The starting design is a 117-residue nanobody (VHH) that sits mainly against the strands of its target, a secreted protein from Streptomycetaceae. All structures and binding changes here are a model's predictions, not measurements.

Target sequence: MATAAAAWATVLVRRHLIHAMVPLPTGQWLVQHKPNGPVQLLEGPAAILNLTASIQRQLRTARPDSR

Starting design: QLQLVESGGGLVQAGGSMRLSCAASGSISNYPMGWHRQAPGKQRELVAAILKESTNYDDSVKGRFTISRDNTKNTVYLQMNSLKVEDTAVYYCARYTRDPDTPGPYWGQGTQVTVSS

Folding the sequences together gives this model.
């Protein structure tokens, strides 16, 4: 869903978890994790949702779940 | 309202070089920019994109094509070397949004690149 992917992209950037996320007119996304890092191409909204889930797992692993 | 005008396309022999230009009617500073292409019967595909200084290239053009920008001239370039017949397409310039809430994207009208063997 393009709307859900756009919402999560906004959250990831606002929370400083990803430096830049740029929707392309083709439905693809350009993603840059760090300010001077490589720019990755993701093929569509599902890839953004998968990226979001991966980051959420990383956050849980990096800090102990208190609840 | 923003206009993008591509130029520099034409006929070239395989192995040749060509430089495309994309002149914007307004500022492109702080906007991600890109080149897409569409061959007959195919979907429009990303060729190269440039954020501030960081780039992304389709695997089929890496090492052969270079995207660059001149923000003072509001112009984006695509230098194409070692051209192949499969590079034949209409090439479109785009200015992307900076985030999902920013107006855009904007497309140019396209310029034809034809690579003959």
């Amino acid at each position: 869903m393009a709307t859900a992917a756009a919402a999560w992209a906004t959250v990831l950037v606002r929370r400083h978890l990803i430096h830049a996320m740029v929707p392309l007119p083709t439905g693809q996304w350009l993603v840059q994790h760090k300010p001077n890092g490589p720019v990755q191409l993701l093929e569509g909204p599902a890839a953004i949702l998968n990226l979001t889930a991966s980051i959420q797992r990383q956050l849980r692993t990096a800090r102990p779940d208190s609840r | 309202q923003l206009q993008l005008v591509e130029s520099g396309g034409g006929l070239v022999q395989a192995g040749g070089s060509m430089r495309l230009s994309c002149a914007a009617s307004g500022s492109i500073s702080n906007y991600p920019m890109g080149w897409h292409r569409q061959a007959p019967g195919k979907q429009r595909e990303l060729v190269a994109a440039i954020l501030k200084e960081s780039t992304n290239y389709d695997d089929s053009v890496k090492g052969r094509f270079t995207i660059s920008r001149d923000n003072t001239k509001n112009t984006v370039y695509l230098q194409m070397n070692s051209l192949k017949v499969e590079d034949t397409a209409v090439y479109y310039c785009a200015r992307y949004t900076r985030d999902p809430d920013t107006p855009g994207p904007y497309w140019g009208q396209g310029t034809q690149v034809t690579v003959s063997s």

Numbering runs sequentially along each chain, not by an antibody scheme. In the binder's CDR2, Ala49, Leu51 and Asn56 together cover target Leu30 and Val39. Binder Ser54 hydrogen-bonds to target Gln32, and binder Asn56 to the backbone of target Val39.

Nearby, binder Tyr96 in CDR3 lies across target Val22, Leu24 and Pro25, a hydrophobic patch also met by the binder's Pro32, Leu46, Pro105 and Trp107. Binder Pro100 reaches Ala6 on a target helix.

## Mutant 1: positions 51, 96, 97

Modeled here are asparagine in place of Leu51, phenylalanine in place of Tyr96 and tryptophan in place of Thr97, and they appear to impair binding severely. The binder cannot be placed reliably, so new contacts are unknown. A polar amide may suit target Leu30 and Val39 poorly, but the CDR3 swaps could also be responsible. The starting design remains the running best.

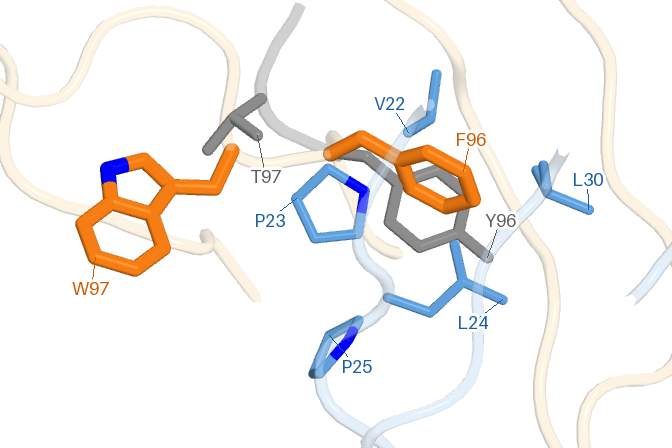
Phenylalanine in place of Tyr96 and tryptophan in place of Thr97, laid onto the earlier pose near target Val22 and Pro25, with old side chains gray, new ones orange and target residues blue. Dashes in these pictures mark polar contacts in a single prediction; a bond that most other predictions lack is treated as absent in the text.

## Mutant 2: positions 56, 96, 100

Predicted binding verdict for tyrosine in place of Asn56, tryptophan in place of Tyr96 and leucine in place of Pro100: worsened. The new rings reach further, Tyr56 to target Leu41 and Trp96 to target Leu30. However, the hydrogen bond to target Val39 disappears, and binder Ala49 loses target Leu30. The added bulk may displace existing packing.

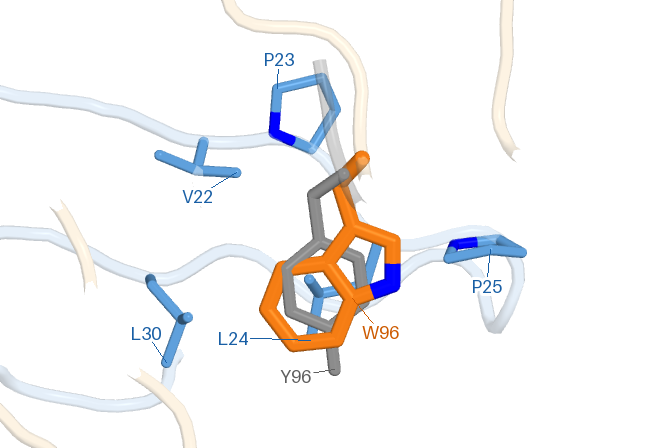
Tryptophan in place of Tyr96, beside target Val22, Leu24, Pro25 and Leu30.

## Mutant 3: positions 54, 56

Leucine in place of Ser54, with serine in place of Asn56, makes predicted binding much weaker. No dependable pose emerges. Both original residues form hydrogen bonds, to target Gln32 and Val39 respectively, so changing them together may unseat CDR2.

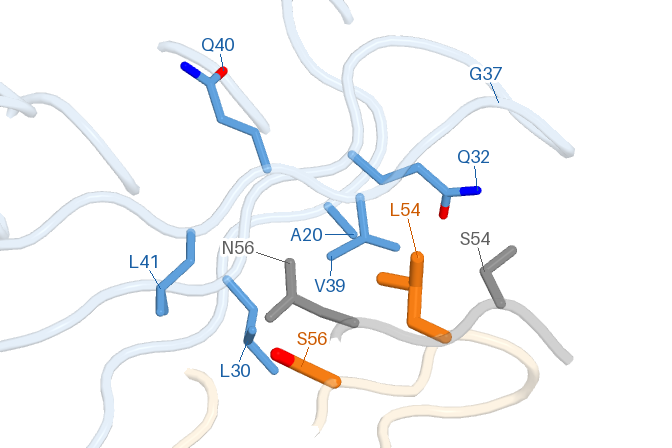
Leucine in place of Ser54 and serine in place of Asn56, near target Gln32 and Val39.

## Mutant 4: positions 54, 100

This mutant models valine in place of Ser54 and alanine in place of Pro100, and it appears to impair binding. Valine rests against target Asn36, Pro38 and Val39 but has no hydroxyl for target Gln32, while alanine lets go of target Ala6. The new packing seemingly fails to cover these losses.

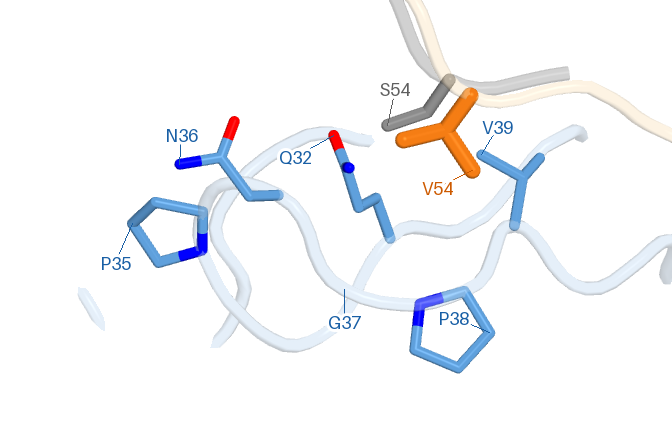
Valine in place of Ser54, near target Gln32, Asn36, Pro38 and Val39.

## Mutant 5: positions 51, 98

Predicted verdict for isoleucine in place of Leu51 and serine in place of Arg98: improved. Isoleucine keeps target Val39 but leaves Leu30 and Gln32. In CDR3, an arginine that only grazes target Met21 becomes a serine resting on target Val22. Elsewhere, binder Asn56 loses target Leu30 and binder Pro100 loses target Ala6.

The contacts do not explain the gain, though shedding a long, charged, little-used side chain may help. Both swaps enter the running best.

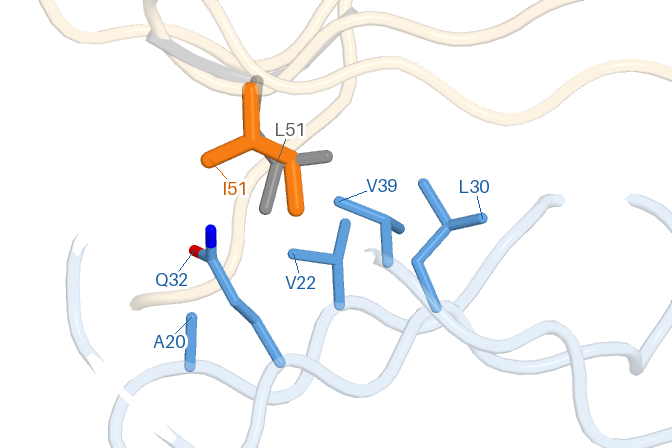
Isoleucine in place of Leu51, beside target Leu30, Gln32 and Val39.

## Mutant 6: positions 54, 97

Glycine in place of Ser54, with alanine in place of Thr97, makes computed binding weaker. In the running best, Ser54 hydrogen-bonds to target Gln32 and the backbone of target Gly37, and glycine only brushes them. Position 97 stays marginal, while binder Ser98 loses target Val22. The missing hydrogen bonds are the likeliest cause.

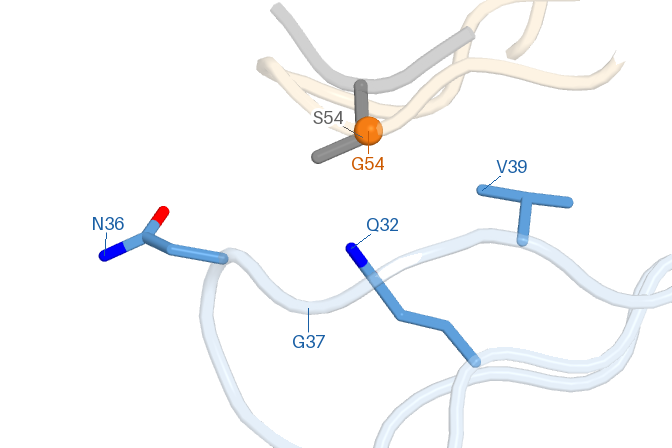
Glycine in place of Ser54, near target Gln32 and Gly37.

## Mutant 7: positions 53, 55

The modeled swaps are threonine in place of Glu53 and alanine in place of Thr55, and they appear to leave binding essentially unaffected. Before and after, position 53 has no lasting contact and position 55 only skims target Val39, which probably explains the tolerance. Neither swap is kept.

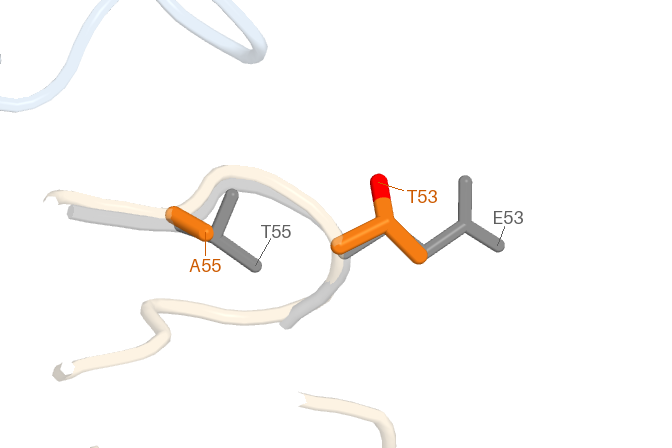
Threonine in place of Glu53 and alanine in place of Thr55, with no target residue close enough to draw.

## Mutant 8: positions 56, 101, 104

Computed verdict for valine in place of Asn56, phenylalanine in place of Asp101 and serine in place of Gly104: improved. Valine stays against target Val39 without the backbone hydrogen bond. Where aspartate makes no stable contact, phenylalanine lies on Thr3, Ala6 and Ala7 of the target helix. Position 104 remains off the interface.

Binder Pro100 also gains target Ala6 and Trp29, and binder His36 gains target Pro25, although binder Ser98 loses target Val22. The helix's small side chains plausibly let a flat ring settle close. All three swaps join the running best.

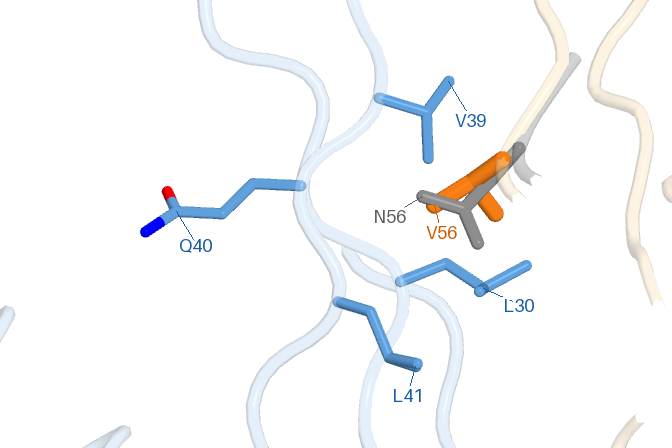
Valine in place of Asn56, near target Leu30, Val39 and Leu41.

## Mutant 9: positions 54, 55

Leucine in place of both Ser54 and Thr55 makes expected binding far weaker. The model finds no convincing placement. Thr55 hardly meets the target, so the likelier problem is a bulky side chain at 54 that cannot hydrogen-bond to target Gln32 or Gly37.

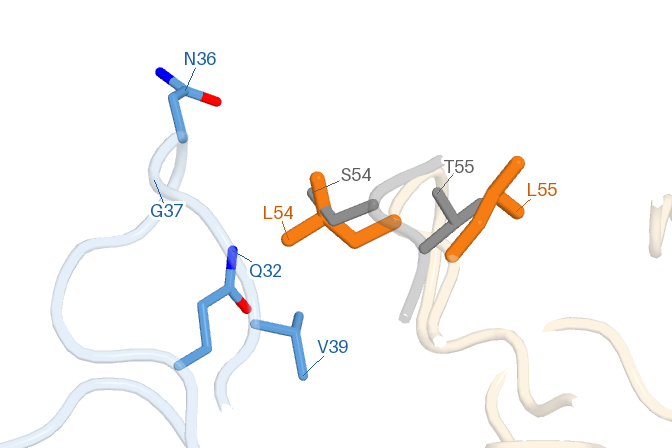
Leucine in place of Ser54 and Thr55, near target Gln32, Gly37 and Val39.

## Mutant 10: positions 49, 56, 105

Modeled in this case are serine in place of Ala49, asparagine in place of Val56 and arginine in place of Pro105, and they appear to impair binding greatly. Serine still meets target Leu30, and asparagine restores the bond to target Val39. Binder Pro100 gains target Ala9, but target Pro25 loses both binder position 105 and binder His36. A long, charged arginine or a new hydroxyl may be costly beside these nonpolar surfaces.

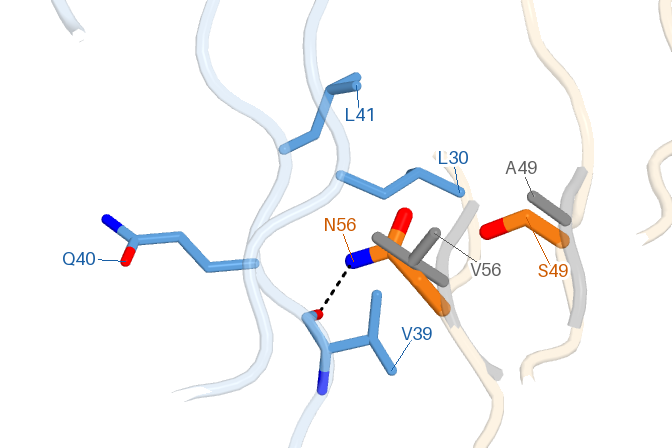
Asparagine in place of Val56 and serine in place of Ala49, near target Leu30 and Val39.

## Mutant 11: positions 55, 56

Predicted verdict for isoleucine in place of both Thr55 and Val56: sharply worsened. Ile56 keeps target Val39, while Ile55 has no stable partner. The binder's His36, Ala49 and Pro103 lose target Pro25, Leu30 and Pro23, respectively. Such scattered losses suggest that a little extra bulk in CDR2 shifts the whole binder.

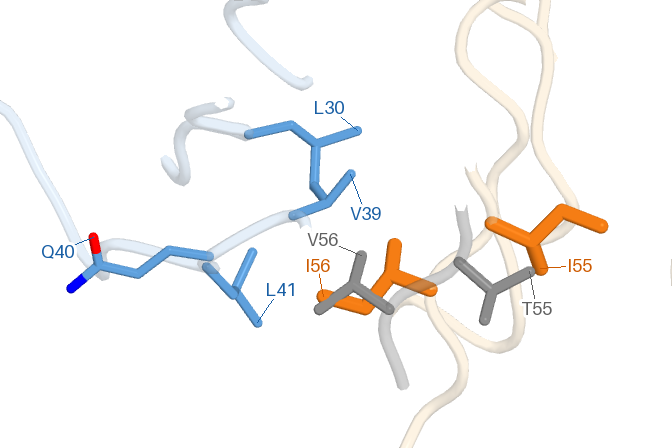
Isoleucine in place of Thr55 and Val56, near target Val39 and Leu41.

## Mutant 12: positions 51, 54, 96

Valine in place of Ile51, methionine in place of Ser54 and alanine in place of Tyr96 make predicted binding much weaker. The pose is uncertain. The swaps shorten a side chain on target Leu30 and Val39, remove the hydroxyl at target Gln32 and take the ring off target Val22, Leu24 and Pro25. Any of these could contribute.

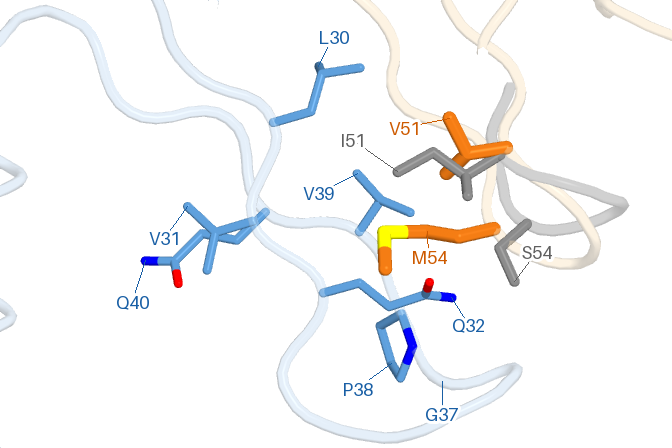
Methionine in place of Ser54 and valine in place of Ile51, laid onto the earlier pose near target Leu30, Gln32 and Val39.

## Mutant 13: positions 49, 96, 97

This mutant models valine in place of Ala49, proline in place of Tyr96 and alanine in place of Thr97, and it appears to impair binding severely. No trustworthy complex results. Proline removes the aromatic ring and may distort the base of CDR3, while valine may crowd target Leu30.

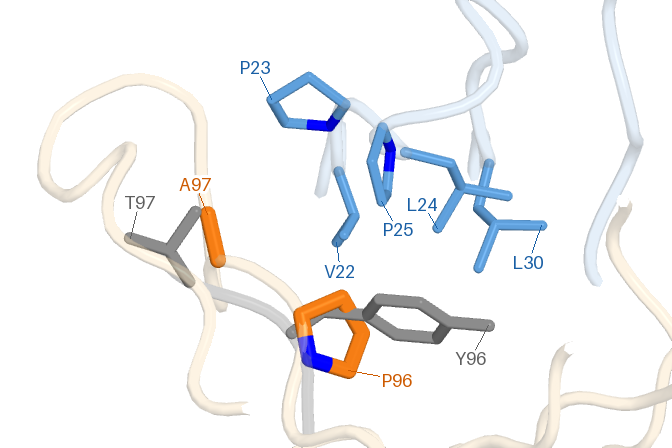
Proline in place of Tyr96 and alanine in place of Thr97, near target Val22, Leu24 and Pro25.

## Mutant 14: positions 49, 51

Computed verdict for tyrosine in place of Ala49 and histidine in place of Ile51: greatly worsened. The binder has no settled position. Both original side chains are aliphatic and meet target Leu30, where there may be little room for two more polar rings.

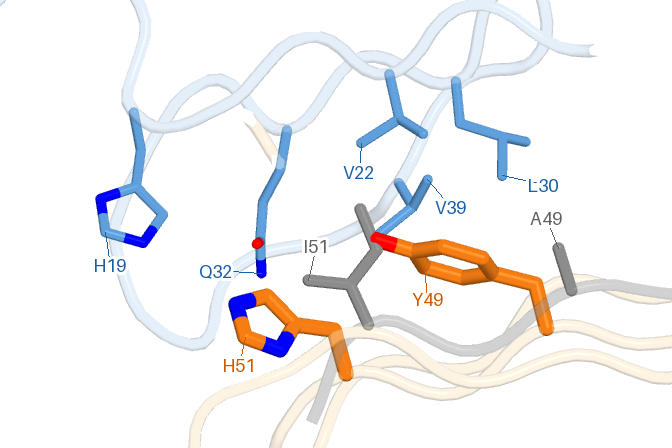
Tyrosine in place of Ala49 and histidine in place of Ile51, near target Leu30 and Val39.

## Mutant 15: positions 49, 96

Isoleucine in place of Ala49, with serine in place of Tyr96, makes modeled binding far weaker. Without a reliable pose, the old contacts are the only guide: isoleucine may overfill the space at target Leu30, and serine is probably too small to cover target Val22, Leu24 and Pro25.

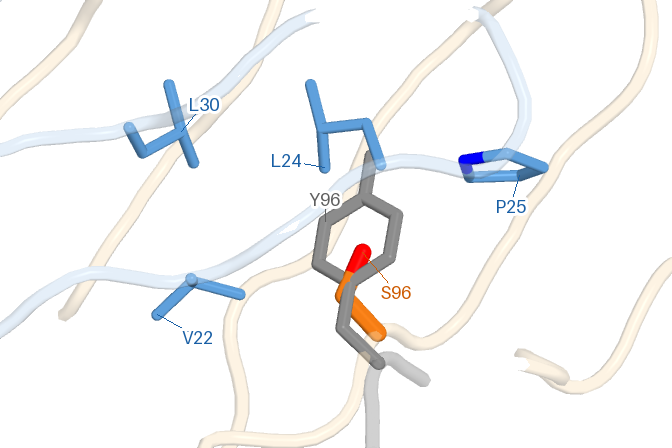
Serine in place of Tyr96, near target Val22, Leu24 and Pro25.

## Mutant 16: positions 97, 105

Modeled here are leucine in place of Thr97 and alanine in place of Pro105, and they appear to enhance binding. Position 97 gives up its slight touch on target Val22. Alanine only grazes target Pro25, which the proline rests on, and binder His36 loses that residue too. Meanwhile, Leu46 in the binder's framework gains target Gln28.

These contacts offer no clear explanation, and the benefit may lie in the shape of CDR3. Both swaps pass into the running best.

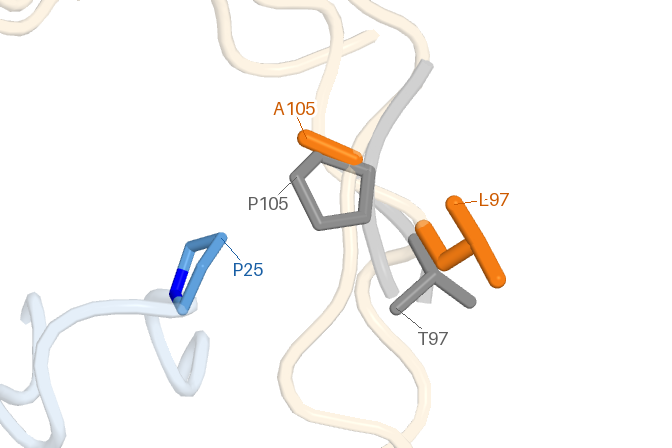
Alanine in place of Pro105 and leucine in place of Thr97, with target Pro25.

## Mutant 17: positions 96, 103

Predicted verdict for tryptophan in place of Tyr96 and methionine in place of Pro103: much worsened. The model cannot seat the binder with confidence. Tryptophan may be too large for the patch around target Leu24, and replacing the proline that lies on target Pro23 may loosen CDR3.

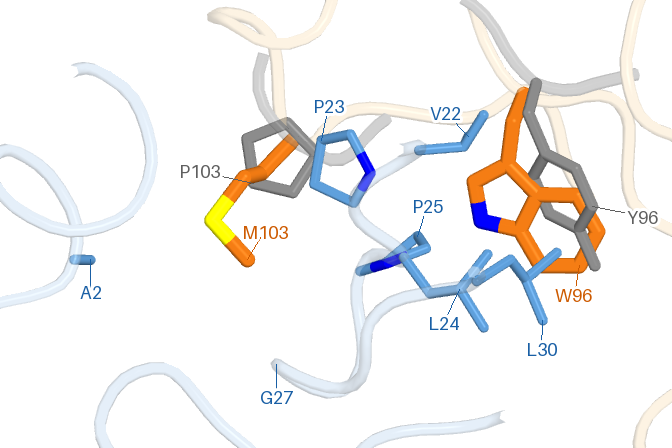
Tryptophan in place of Tyr96 and methionine in place of Pro103, near target Val22 through Pro25.

## Mutant 18: positions 51, 101

Leucine in place of Ile51, with asparagine in place of Phe101, makes expected binding weaker. Leucine meets target Leu30 and Val39, as isoleucine now does in the running best. Asparagine merely skims target Ala6, whereas phenylalanine covers Ala6 and Ala7. Lost helix packing is the more visible explanation, though position 51 may contribute.

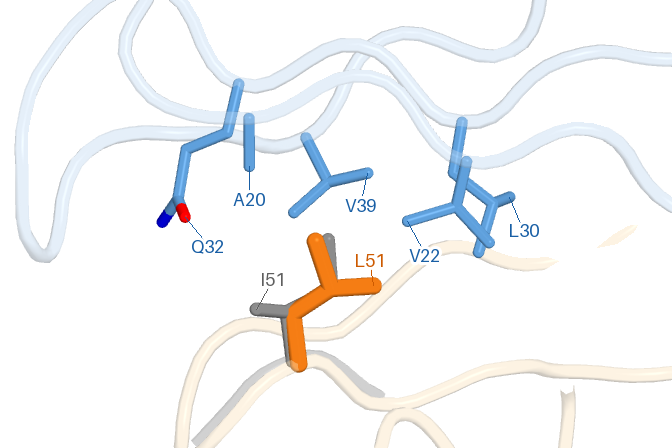
Leucine in place of Ile51, beside target Leu30 and Val39.

## Mutant 19: positions 32, 100

The modeled swaps are aspartate in place of Pro32 and tryptophan in place of Pro100, and they appear to impair binding greatly. No credible pose is found. Aspartate would put a charge where CDR1 meets target Val22, and tryptophan may not fit where proline meets target Ala6 and Trp29.

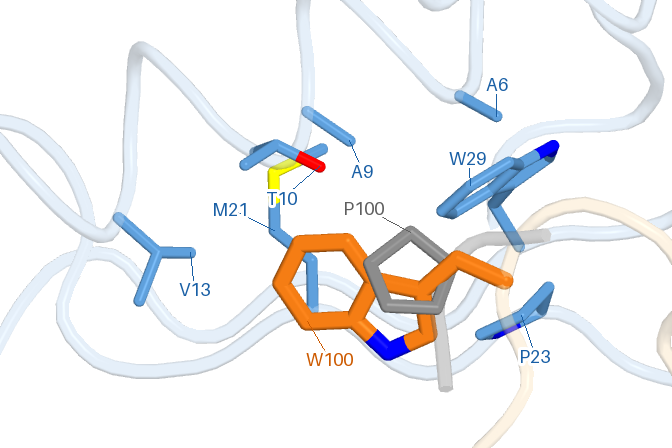
Tryptophan in place of Pro100, near target Ala6, Ala9 and Trp29.

## The resulting design

The overall best is mutant 16, with a confidently modeled interface and predicted binding far better than the start. Its new residues are Ile51, Val56, Leu97, Ser98, Phe101, Ser104 and Ala105.

Final sequence: QLQLVESGGGLVQAGGSMRLSCAASGSISNYPMGWHRQAPGKQRELVAAIIKESTVYDDSVKGRFTISRDNTKNTVYLQMNSLKVEDTAVYYCARYLSDPFTPSAYWGQGTQVTVSS

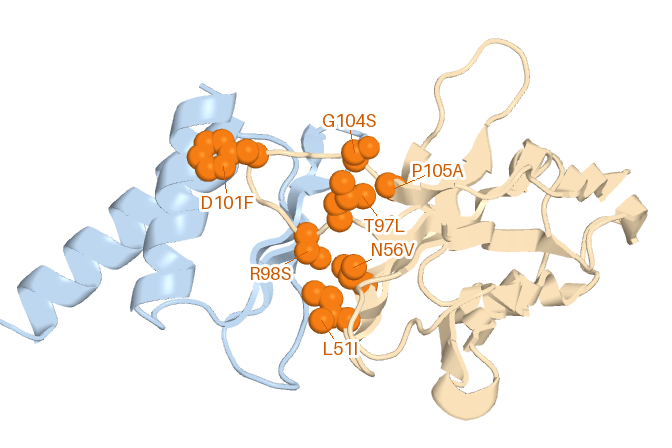
The whole final complex, with the target pale blue, the binder pale orange and side chains that differ from the start as orange spheres.

## What the target wants

Every mutant combines swaps, so preferences at single positions are inferences. Against target Leu30 and Val39, the predictions favor compact nonpolar side chains in CDR2: alanine at 49, isoleucine at 51 and valine at 56. Beside them they favor binder Ser54, small and able to hydrogen-bond to target Gln32 and Gly37.

Over target Val22 through Pro25, they favor tyrosine at binder position 96, supported by the binder's Pro32, Leu46, Pro103 and Trp107. At the target helix, they favor proline at 100 and an aromatic ring at 101. Binder positions 53, 97 and 104 have little direct role and accept some change.

The predictions argue against replacing the binder's Ala49, Ser54, Tyr96 or Pro100, since every mutant that does so fares worse. They also disfavor extra bulk in CDR2 and new charges beside the hydrophobic patch around target Val22 and Pro25.